Side-chain substitutions in a minibinder against PilT

The starting design was a 63-residue minibinder with two helices, and it had no reliably predicted position on its target, the twitching motility protein PilT from Mycobacteriales. All structures and binding effects described here were computed, and none was measured.

Target sequence: MVGYVDVRAYAELNEFVELQARGLTVRRPFRSHQTVKDVLEAMGIPHTEVDLILVNGDPADFSYRPVAGDRIAAYPMFEALDIGSTARLRPAPLRNPRFVVDVNLGQLARLLRLLGFDTRWSSAADDPTLADISLGEQRILLTRDRGLLKRRAITHGLFVHSQHPEEQALEVLRRLDLNGRLAPLSRCLRCNGELAAVSKDEVIGQLEPLTRRYYESFSRCFGCGRIYWPGSHHARLVRLVERLRDQLTTST

Starting binder sequence: DEELEKRVDDAFKRILRALDSEKEKMMEQADGEAGKEKIDKLFKILVDATNDLREDVHFALFG

Here is the predicted structure of the unmutated complex.
């Protein structure tokens, strides 16, 4: 049996909705077995982008089965109204989020690592592998593929709208409210391992002679063993971090 | 690409060793302390530039 509900998507959820329906209340058909999750996804809205559902003004979870005439409002993960943690579809925002990033977003992964976030990325990962990592390690999946986000195994994911890596990083940080959580230069850009300061004596046998001569401060990646020191490349990374911080505080 | 990345790192290690050998040769012919200071400054610039290039290559090819 087919019934009808009235659905409105708010804020950036409208980027998933057909152009003619953006910002509007849209009458949507539903079958009696469908949940509100099914209705929203049929409109093109991945469930991982939704943080709050109101049905006739009252909070509902994804498993709610609509009744004909229901008024459904869907709000994005990070622009939902502040109505308390029990009304949100997900737990309180993660204090230390971890990421897994789609193959095509390697430069985003590098920038997130630069900013101190545990970020998995592999040039060889396929969609089932990304989903397994996201679920098994509780990592937020970052992708530009809406189909990947609709897989039932994905419980935490974000669609990345921007095409340029720096804009992508800012988008992710703003949407997850992470501008206060940066730990720049604390992770290896190559392998995602944690960096820690080490004494020159601990690493002296691994240093080329001129590096040993010119530098006294060293860090080691405990994931891959690479040794780092503050050269001109380091200075460029520091400036990049400062630019990104400035852009996060100016918003929009 | 892991094998190519290792070969790139190995190539840069060879360049850094060659710079060390050249610095030693130039220091043997240095004209006093002022000459030695100039040679030292030169090779710090060269080492920094070489390491910067290594990171830029990794970013361009493997990032």
């Amino acid at each position: 049996m087919v019934g009808y509900v009235d659905v409105r998507a708010y804020a950036e959820l409208n980027e998933f909705v057909e152009l003619q329906a953006r910002g509007l209340t849209v009458r949507r058909p539903f079958r009696s077995h469908q949940t509100v999750k099914d209705v929203l996804e049929a409109m093109g809205i991945p469930h991982t982008e939704v943080d709050l559902i109101l049905v006739n003004g009252d909070p509902a979870d994804f498993s709610y089965r609509p009744v004909a005439g229901d008024r459904i409002a869907a709000y994005p993960m990070f622009e939902a109204l502040d109505i308390g943690s029990t009304a949100r579809l997900r737990p309180a925002p993660l204090r230390n989020p971890r990421f897994v990033v789609d193959v095509n977003l390697g430069q985003l992964a590098r920038l997130l690592r630069l900013l101190g976030f545990d970020t998995r990325w592999s040039s060889a990962a396929d969609d089932p592998t990304l989903a397994d990592i996201s679920l098994g390690e509780q990592r937020i999946l970052l992708t530009r593929d809406r189909g990947l986000l609709k897989r039932r195994a994905i419980t935490h994911g974000l669609f990345v709208h921007s095409q340029h890596p720096e804009e992508q990083a800012l988008e992710v940080l703003r949407r997850l409210d992470l501008n206060g959580r940066l730990a720049p230069l604390s992770r290896c850009l190559r392998c995602n391992g944690e960096l820690a300061a080490v004494s020159k004596d601990e690493v002296i046998g691994q240093l080329e002679p001129l590096t040993r001569r010119y530098y006294e401060s060293f860090s080691r990646c405990f994931g891959c063993g690479r040794i780092y020191w503050p050269g001109s490349h380091h200075a460029r990374l520091v400036r990049l971090v400062e630019r990104l911080r400035d852009q996060l505080t100016t918003s929009t | 690409d892991e094998e190519l990345e290792k070969r790139v790192d190995d190539a840069f290690k060879r360049i850094l060793r060659a710079l060390d050998s050249e610095k030693e040769k130039m220091m043997e012919q240095a004209d006093g302390e002022a000459g030695k200071e100039k040679i030292d400054k030169l090779f710090k610039i060269l080492v920094d530039a070489t390491n910067d290039l290594r990171e830029d290559v990794h970013f361009a090819l493997f990032g």

Each design was made by substituting binder residues in the current lead, the highest-ranked sequence at that point, and was compared with it.

The first design, D40G+D52L, replaced two aspartates on the binder's second helix, neither of which had contacts that could be assigned. It scored below the starting design, which remained the current lead. The variant could not be placed with confidence either, so no contact explained the decline.

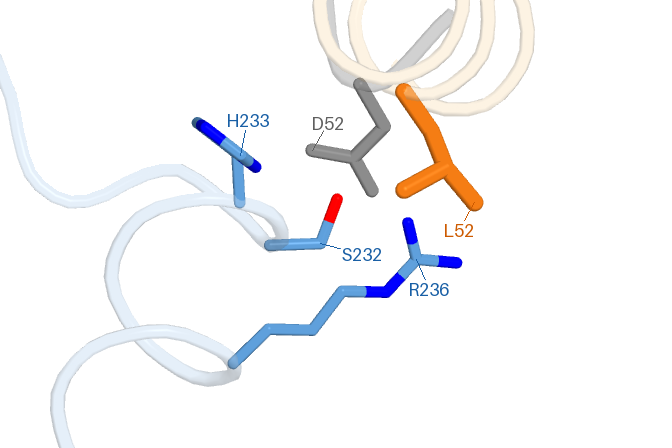
The D52L substitution, with the old side chain in gray, the new one in orange and target residues Ser232, His233 and Arg236 in blue. In every panel, a dashed line is a polar contact in that particular model; the discussion ignores those that don't recur across predictions.

K44F exchanged a lysine on the second helix, also without assignable contacts, for phenylalanine. The design ranked far higher and became the current lead. The binder now took a defined position, with Phe44 against target Tyr214 and Tyr215 and its backbone hydrogen-bonded to Tyr214. The two tyrosines probably offered a better seat for a flat, nonpolar ring than for a flexible, charged chain.

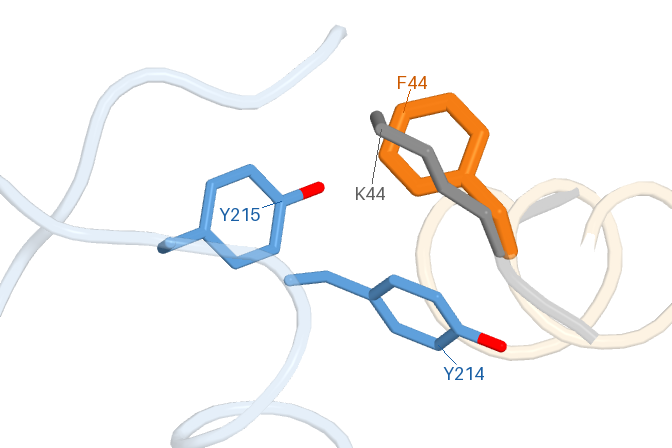
K44F, shown with target residues Tyr214 and Tyr215.

In the current lead, binder Asp52 rested against target His233 and formed a salt bridge with target Arg236. D52W put tryptophan there. The predicted effect was strongly negative, and the substitution was dropped. The binder's placement became uncertain again, plausibly because a large neutral ring could neither pair with the arginine's charge nor fit the aspartate's space.

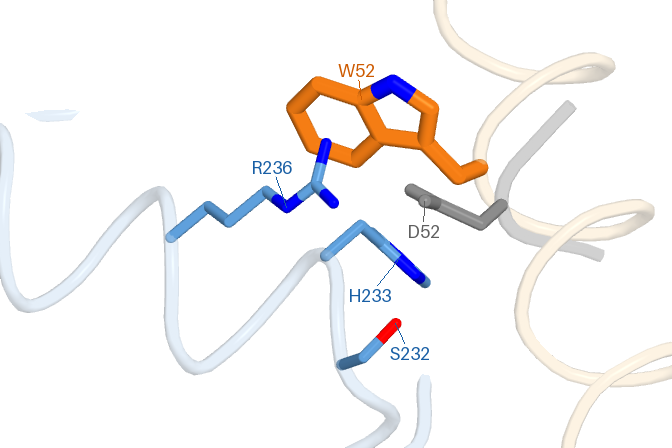
D52W, shown with target residues Ser232, His233 and Arg236.

D48Y lay one helical turn away, where the binder's aspartate made hydrogen bonds to target Tyr215 and to both the side chain and backbone of target Ser232. This design scored far below the current lead and was set aside. No dependable binding geometry remained. A compact carboxylate can accept several hydrogen bonds at once, an arrangement that the longer tyrosine was unlikely to reproduce.

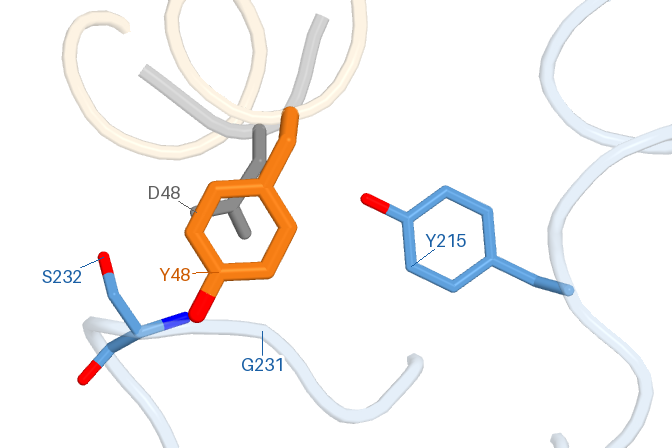
D48Y beside target residues Tyr215, Gly231 and Ser232.

D40Q+R54K altered two charged binder residues. Asp40 formed a salt bridge with target Arg213 and both touched and hydrogen-bonded to target Tyr214, while Arg54 sat near the like charge of target Arg190. The pair ranked far lower and was not kept. The binder lost its defined position. Removal of the Asp40 charge was a reasonable suspect, since lysine preserved the charge at position 54, but neither substitution was tested alone.

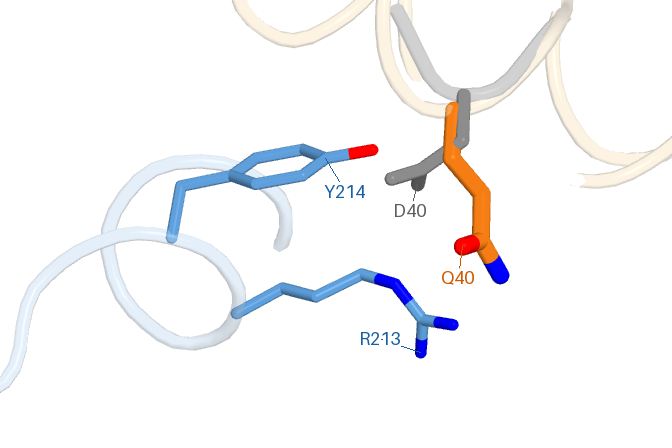
D40Q beside target residues Arg213 and Tyr214.

K23Y changed a lysine on the binder's first helix that hydrogen-bonded to target Tyr214 and lay close to the positive charge of target Arg213. The design was superior by the score and became the current lead, carrying K44F+K23Y. Tyr23 lay against target Leu210 and Arg213 and hydrogen-bonded to the arginine. Elsewhere, binder Phe43 gained contact with Leu210, and binder Gly63 lost a backbone hydrogen bond to target Gln107. The likely benefit was the exchange of charge repulsion for aromatic packing.

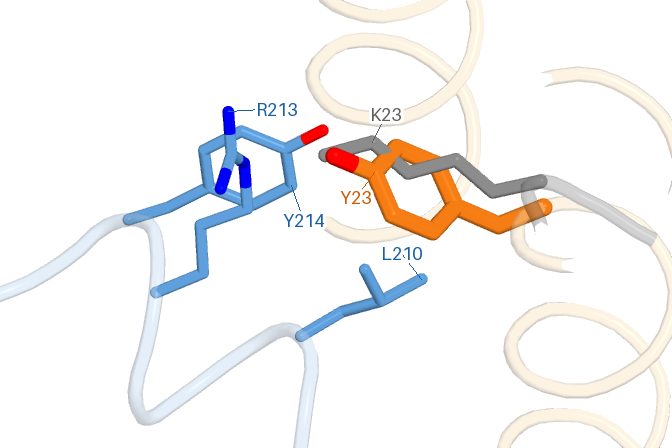
K23Y, shown with target residues Leu210, Arg213 and Tyr214.

G63R added a side chain to the binder's terminal glycine, which only grazed target Gly106, Gln107, Arg110 and Trp121. The design ranked about level with the current lead and was not adopted. The arginine merely brushed Gly106 and Gln107, apparently finding no partner for its charge.

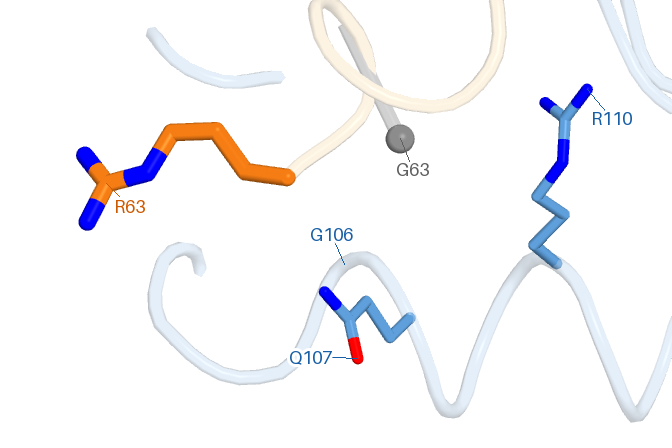
G63R near target residues Gly106, Gln107 and Arg110.

D9E+V47H changed one residue on each binder helix. Asp9 formed salt bridges with target Arg190 and Arg226, and Val47 touched target Leu210. The design scored above the current lead, and both substitutions were carried forward. Glu9 retained only the bridge to Arg190, whereas His47 reached target Leu210, Thr211, Tyr214 and Trp229 and hydrogen-bonded to Thr211. Histidine may have filled a partly polar space that valine left open, although its contribution could not be separated from that of Glu9.

Other contacts shifted too. Binder Phe59 met target Leu189, and binder Asp20 gained a hydrogen bond to the backbone of target Leu210 while approaching the negative charge of target Glu208. The binder's Leu16 and Arg17 lost their contacts with Glu208, and its Glu5 lost a salt bridge to target Arg226.

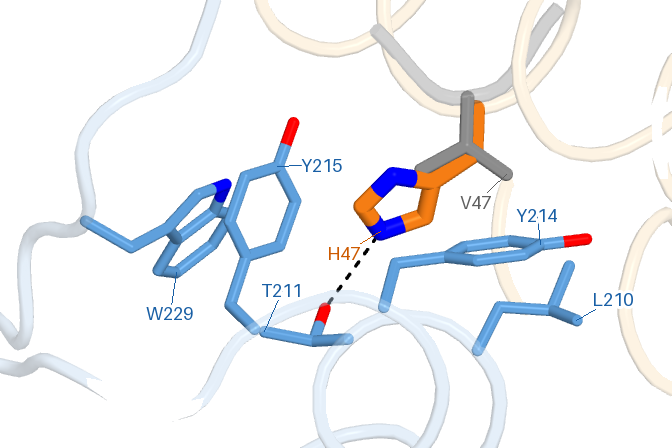
V47H among target residues Leu210, Thr211, Tyr214, Tyr215 and Trp229.

Y23W enlarged the binder ring that lay on target Leu210 and Arg213 and hydrogen-bonded to the latter. The predicted effect was roughly neutral, so tyrosine stayed. Tryptophan covered the same two residues without the hydrogen bond, suggesting that a larger ring had little more to offer.

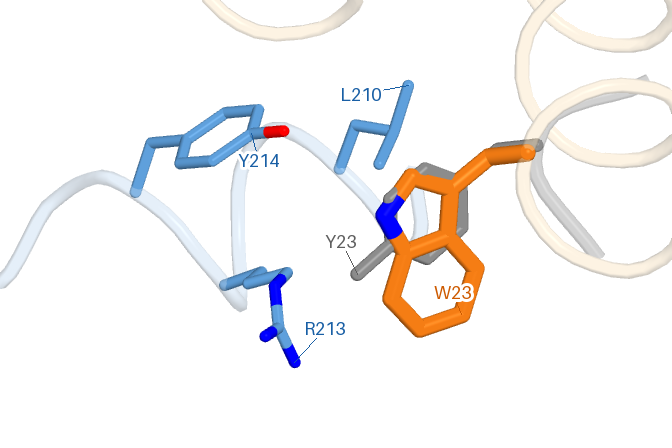
Y23W, shown with target residues Leu210, Arg213 and Tyr214.

D20H+F43I replaced two binder residues around target Leu210. Asp20 hydrogen-bonded to its backbone, touched target Pro209 and sat near target Glu208, while Phe43 leaned on the leucine. The design scored about the same as the current lead, and neither substitution was retained. His20 touched Pro209 and Leu210, and Ile43 kept the leucine contact. Binder Leu19 also reached Leu210, but binder His47 lost contact with target Trp229. Gains and losses may have cancelled.

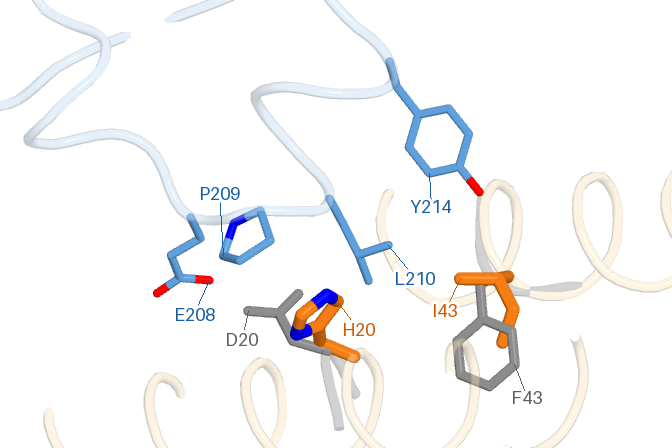
D20H+F43I with target residues Glu208, Pro209, Leu210 and Tyr214.

G63T placed threonine at the binder's terminus, where glycine now made only glancing contact with target Gly106 and Trp121. The ranking was essentially unchanged, and glycine was kept. Threonine settled against target Gly106 and Gln107, but this result and that of G63R implied that the terminal side chain mattered little.

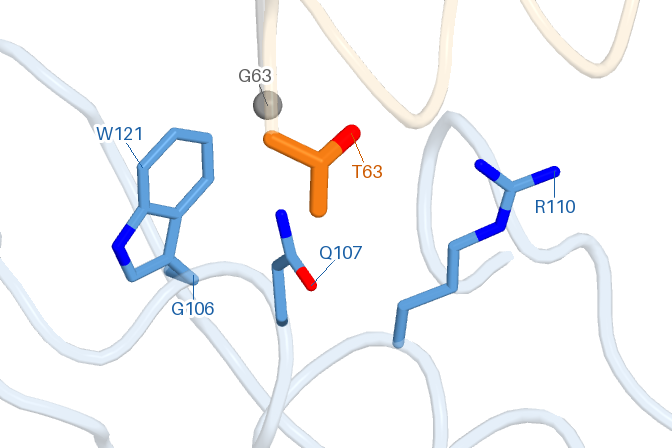
G63T near target residues Gly106, Gln107, Arg110 and Trp121.

Binder Asn51 lay against target Trp229, and N51W replaced it with a second tryptophan. The design was inferior by the score and was discarded. The new ring touched the same target residue and gained no other partner. The contacts did not explain the loss, though the added bulk may have been hard to accommodate.

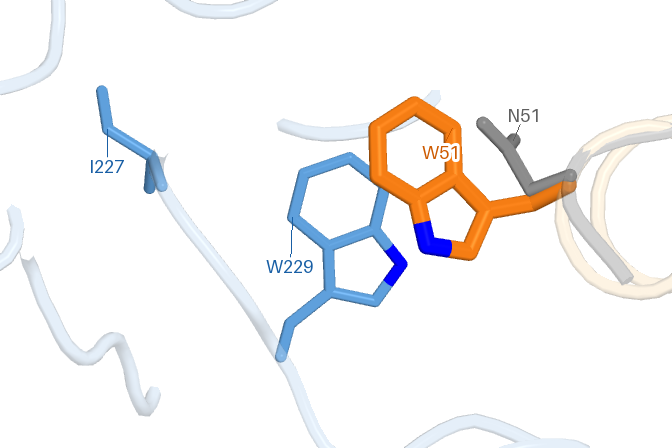
N51W beside target residues Ile227 and Trp229.

D20A shortened the binder aspartate that touched target Pro209, hydrogen-bonded to the backbone of target Leu210 and lay near target Glu208. The predicted effect was positive, and this design became the current lead. Ala20 kept only the proline contact, but binder Leu16 again touched Glu208 and binder Arg17 recovered its salt bridge to it. Binder His47 also reached target Tyr215. Relief of repulsion between the two carboxylates probably outweighed the lost hydrogen bond. Histidine had removed the same charge earlier, but its size or the accompanying F43I could have masked a benefit.

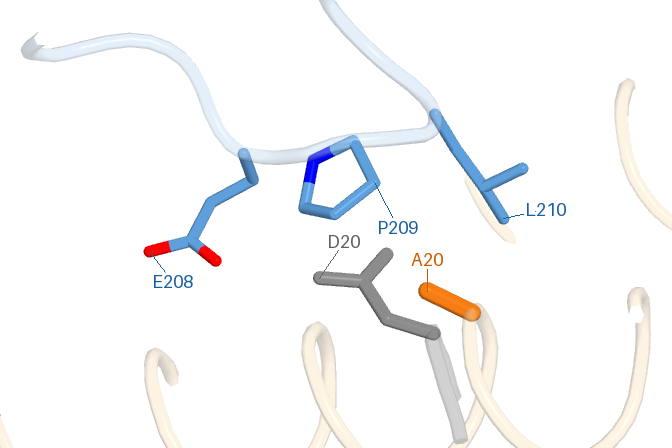
D20A, shown with target residues Glu208, Pro209 and Leu210.

R54Q neutralized a binder arginine that sat close to two positive target residues, Arg190 and Arg226. The design scored on a par with the current lead and was not taken further. Gln54 made only marginal contact with Arg190. The apparent repulsion had perhaps cost little, and glutamine added no substantial interaction.

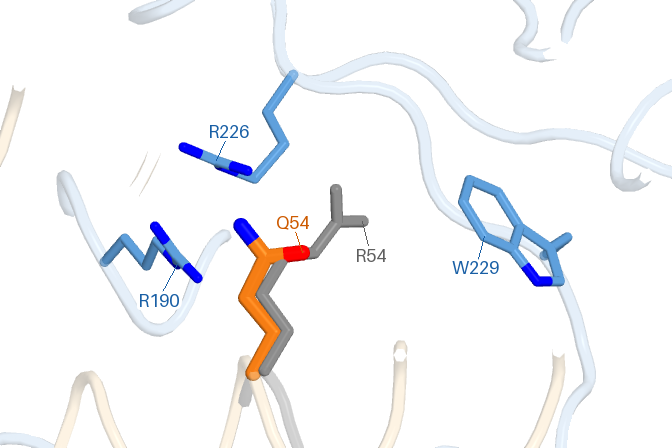
R54Q near target residues Arg190, Arg226 and Trp229.

Y23F removed the hydroxyl from binder Tyr23, which contacted target Leu210 and Arg213 and hydrogen-bonded to the arginine. The two designs ranked about equally, and tyrosine was retained. Phe23 preserved the packing without the hydrogen bond, and binder His58 lost a hydrogen bond to target Arg190. With all three aromatic residues performing alike, the ring seemed more important than the hydroxyl.

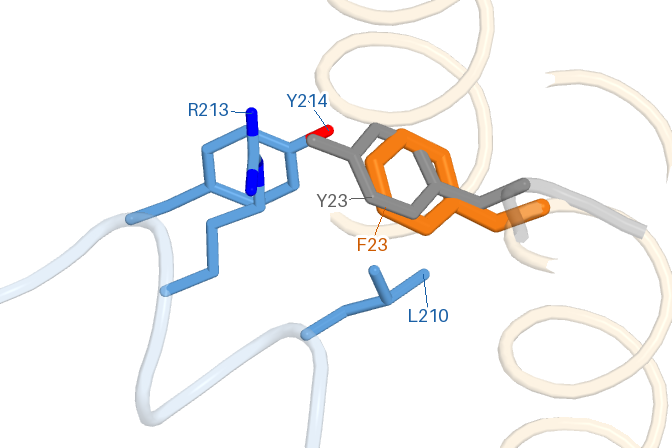
Y23F, shown with target residues Leu210, Arg213 and Tyr214.

A20S added a hydroxyl to the binder alanine resting on target Pro209. The predicted effect was negligible, and alanine stayed. Serine made the same contact, consistent with a site that suited a small, uncharged residue.

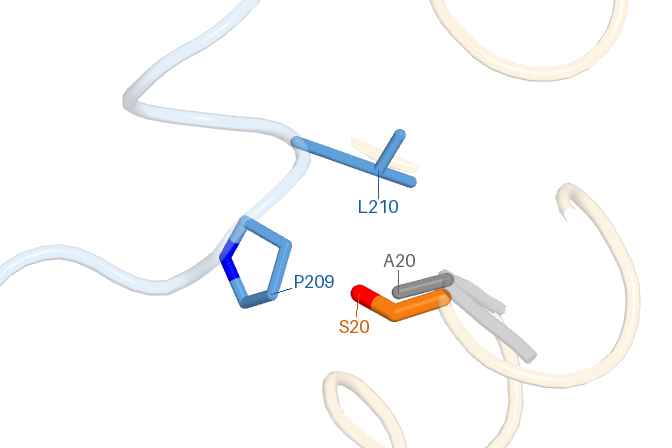
A20S beside target residues Pro209 and Leu210.

The best design overall carried D9E+D20A+K23Y+K44F+V47H. It ranked far higher than the starting design and had a confidently predicted interface, in which binder Glu9 bridged to both Arg190 and Arg226 of the target.

Final binder sequence: DEELEKRVEDAFKRILRALASEYEKMMEQADGEAGKEKIDKLFFILHDATNDLREDVHFALFG

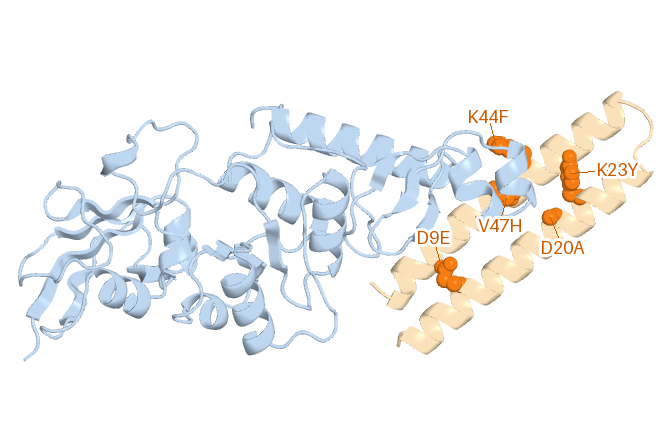
The final complex, with the target in pale blue, the binder in pale orange and the side chains that differ from the start as orange spheres.

The predictions favored a binder that covered the target surface from Pro209 to Tyr215 with rings: phenylalanine at binder position 44 against Tyr214, and an aromatic residue at 23 against Leu210 and Arg213. Histidine at 47 added packing and hydrogen bonding to target Thr211, although it was introduced only together with Glu9. Binder position 20 was best kept small and uncharged, leaving target Glu208 to pair with binder Arg17.

Around this patch, the predictions favored keeping the binder's aspartates: Asp48 at target Ser232, Asp52 at target Arg236 and, less certainly, Asp40 at target Arg213. Binder Glu55 and Asp56 supplied further salt bridges to target arginines but were never varied, and the single substitutions at positions 54 and 63 made little difference. The features to avoid in the binder were lysine at 23 or 44, a negative charge at 20, and large aromatic side chains in place of the compact polar residues at 48, 51 and 52.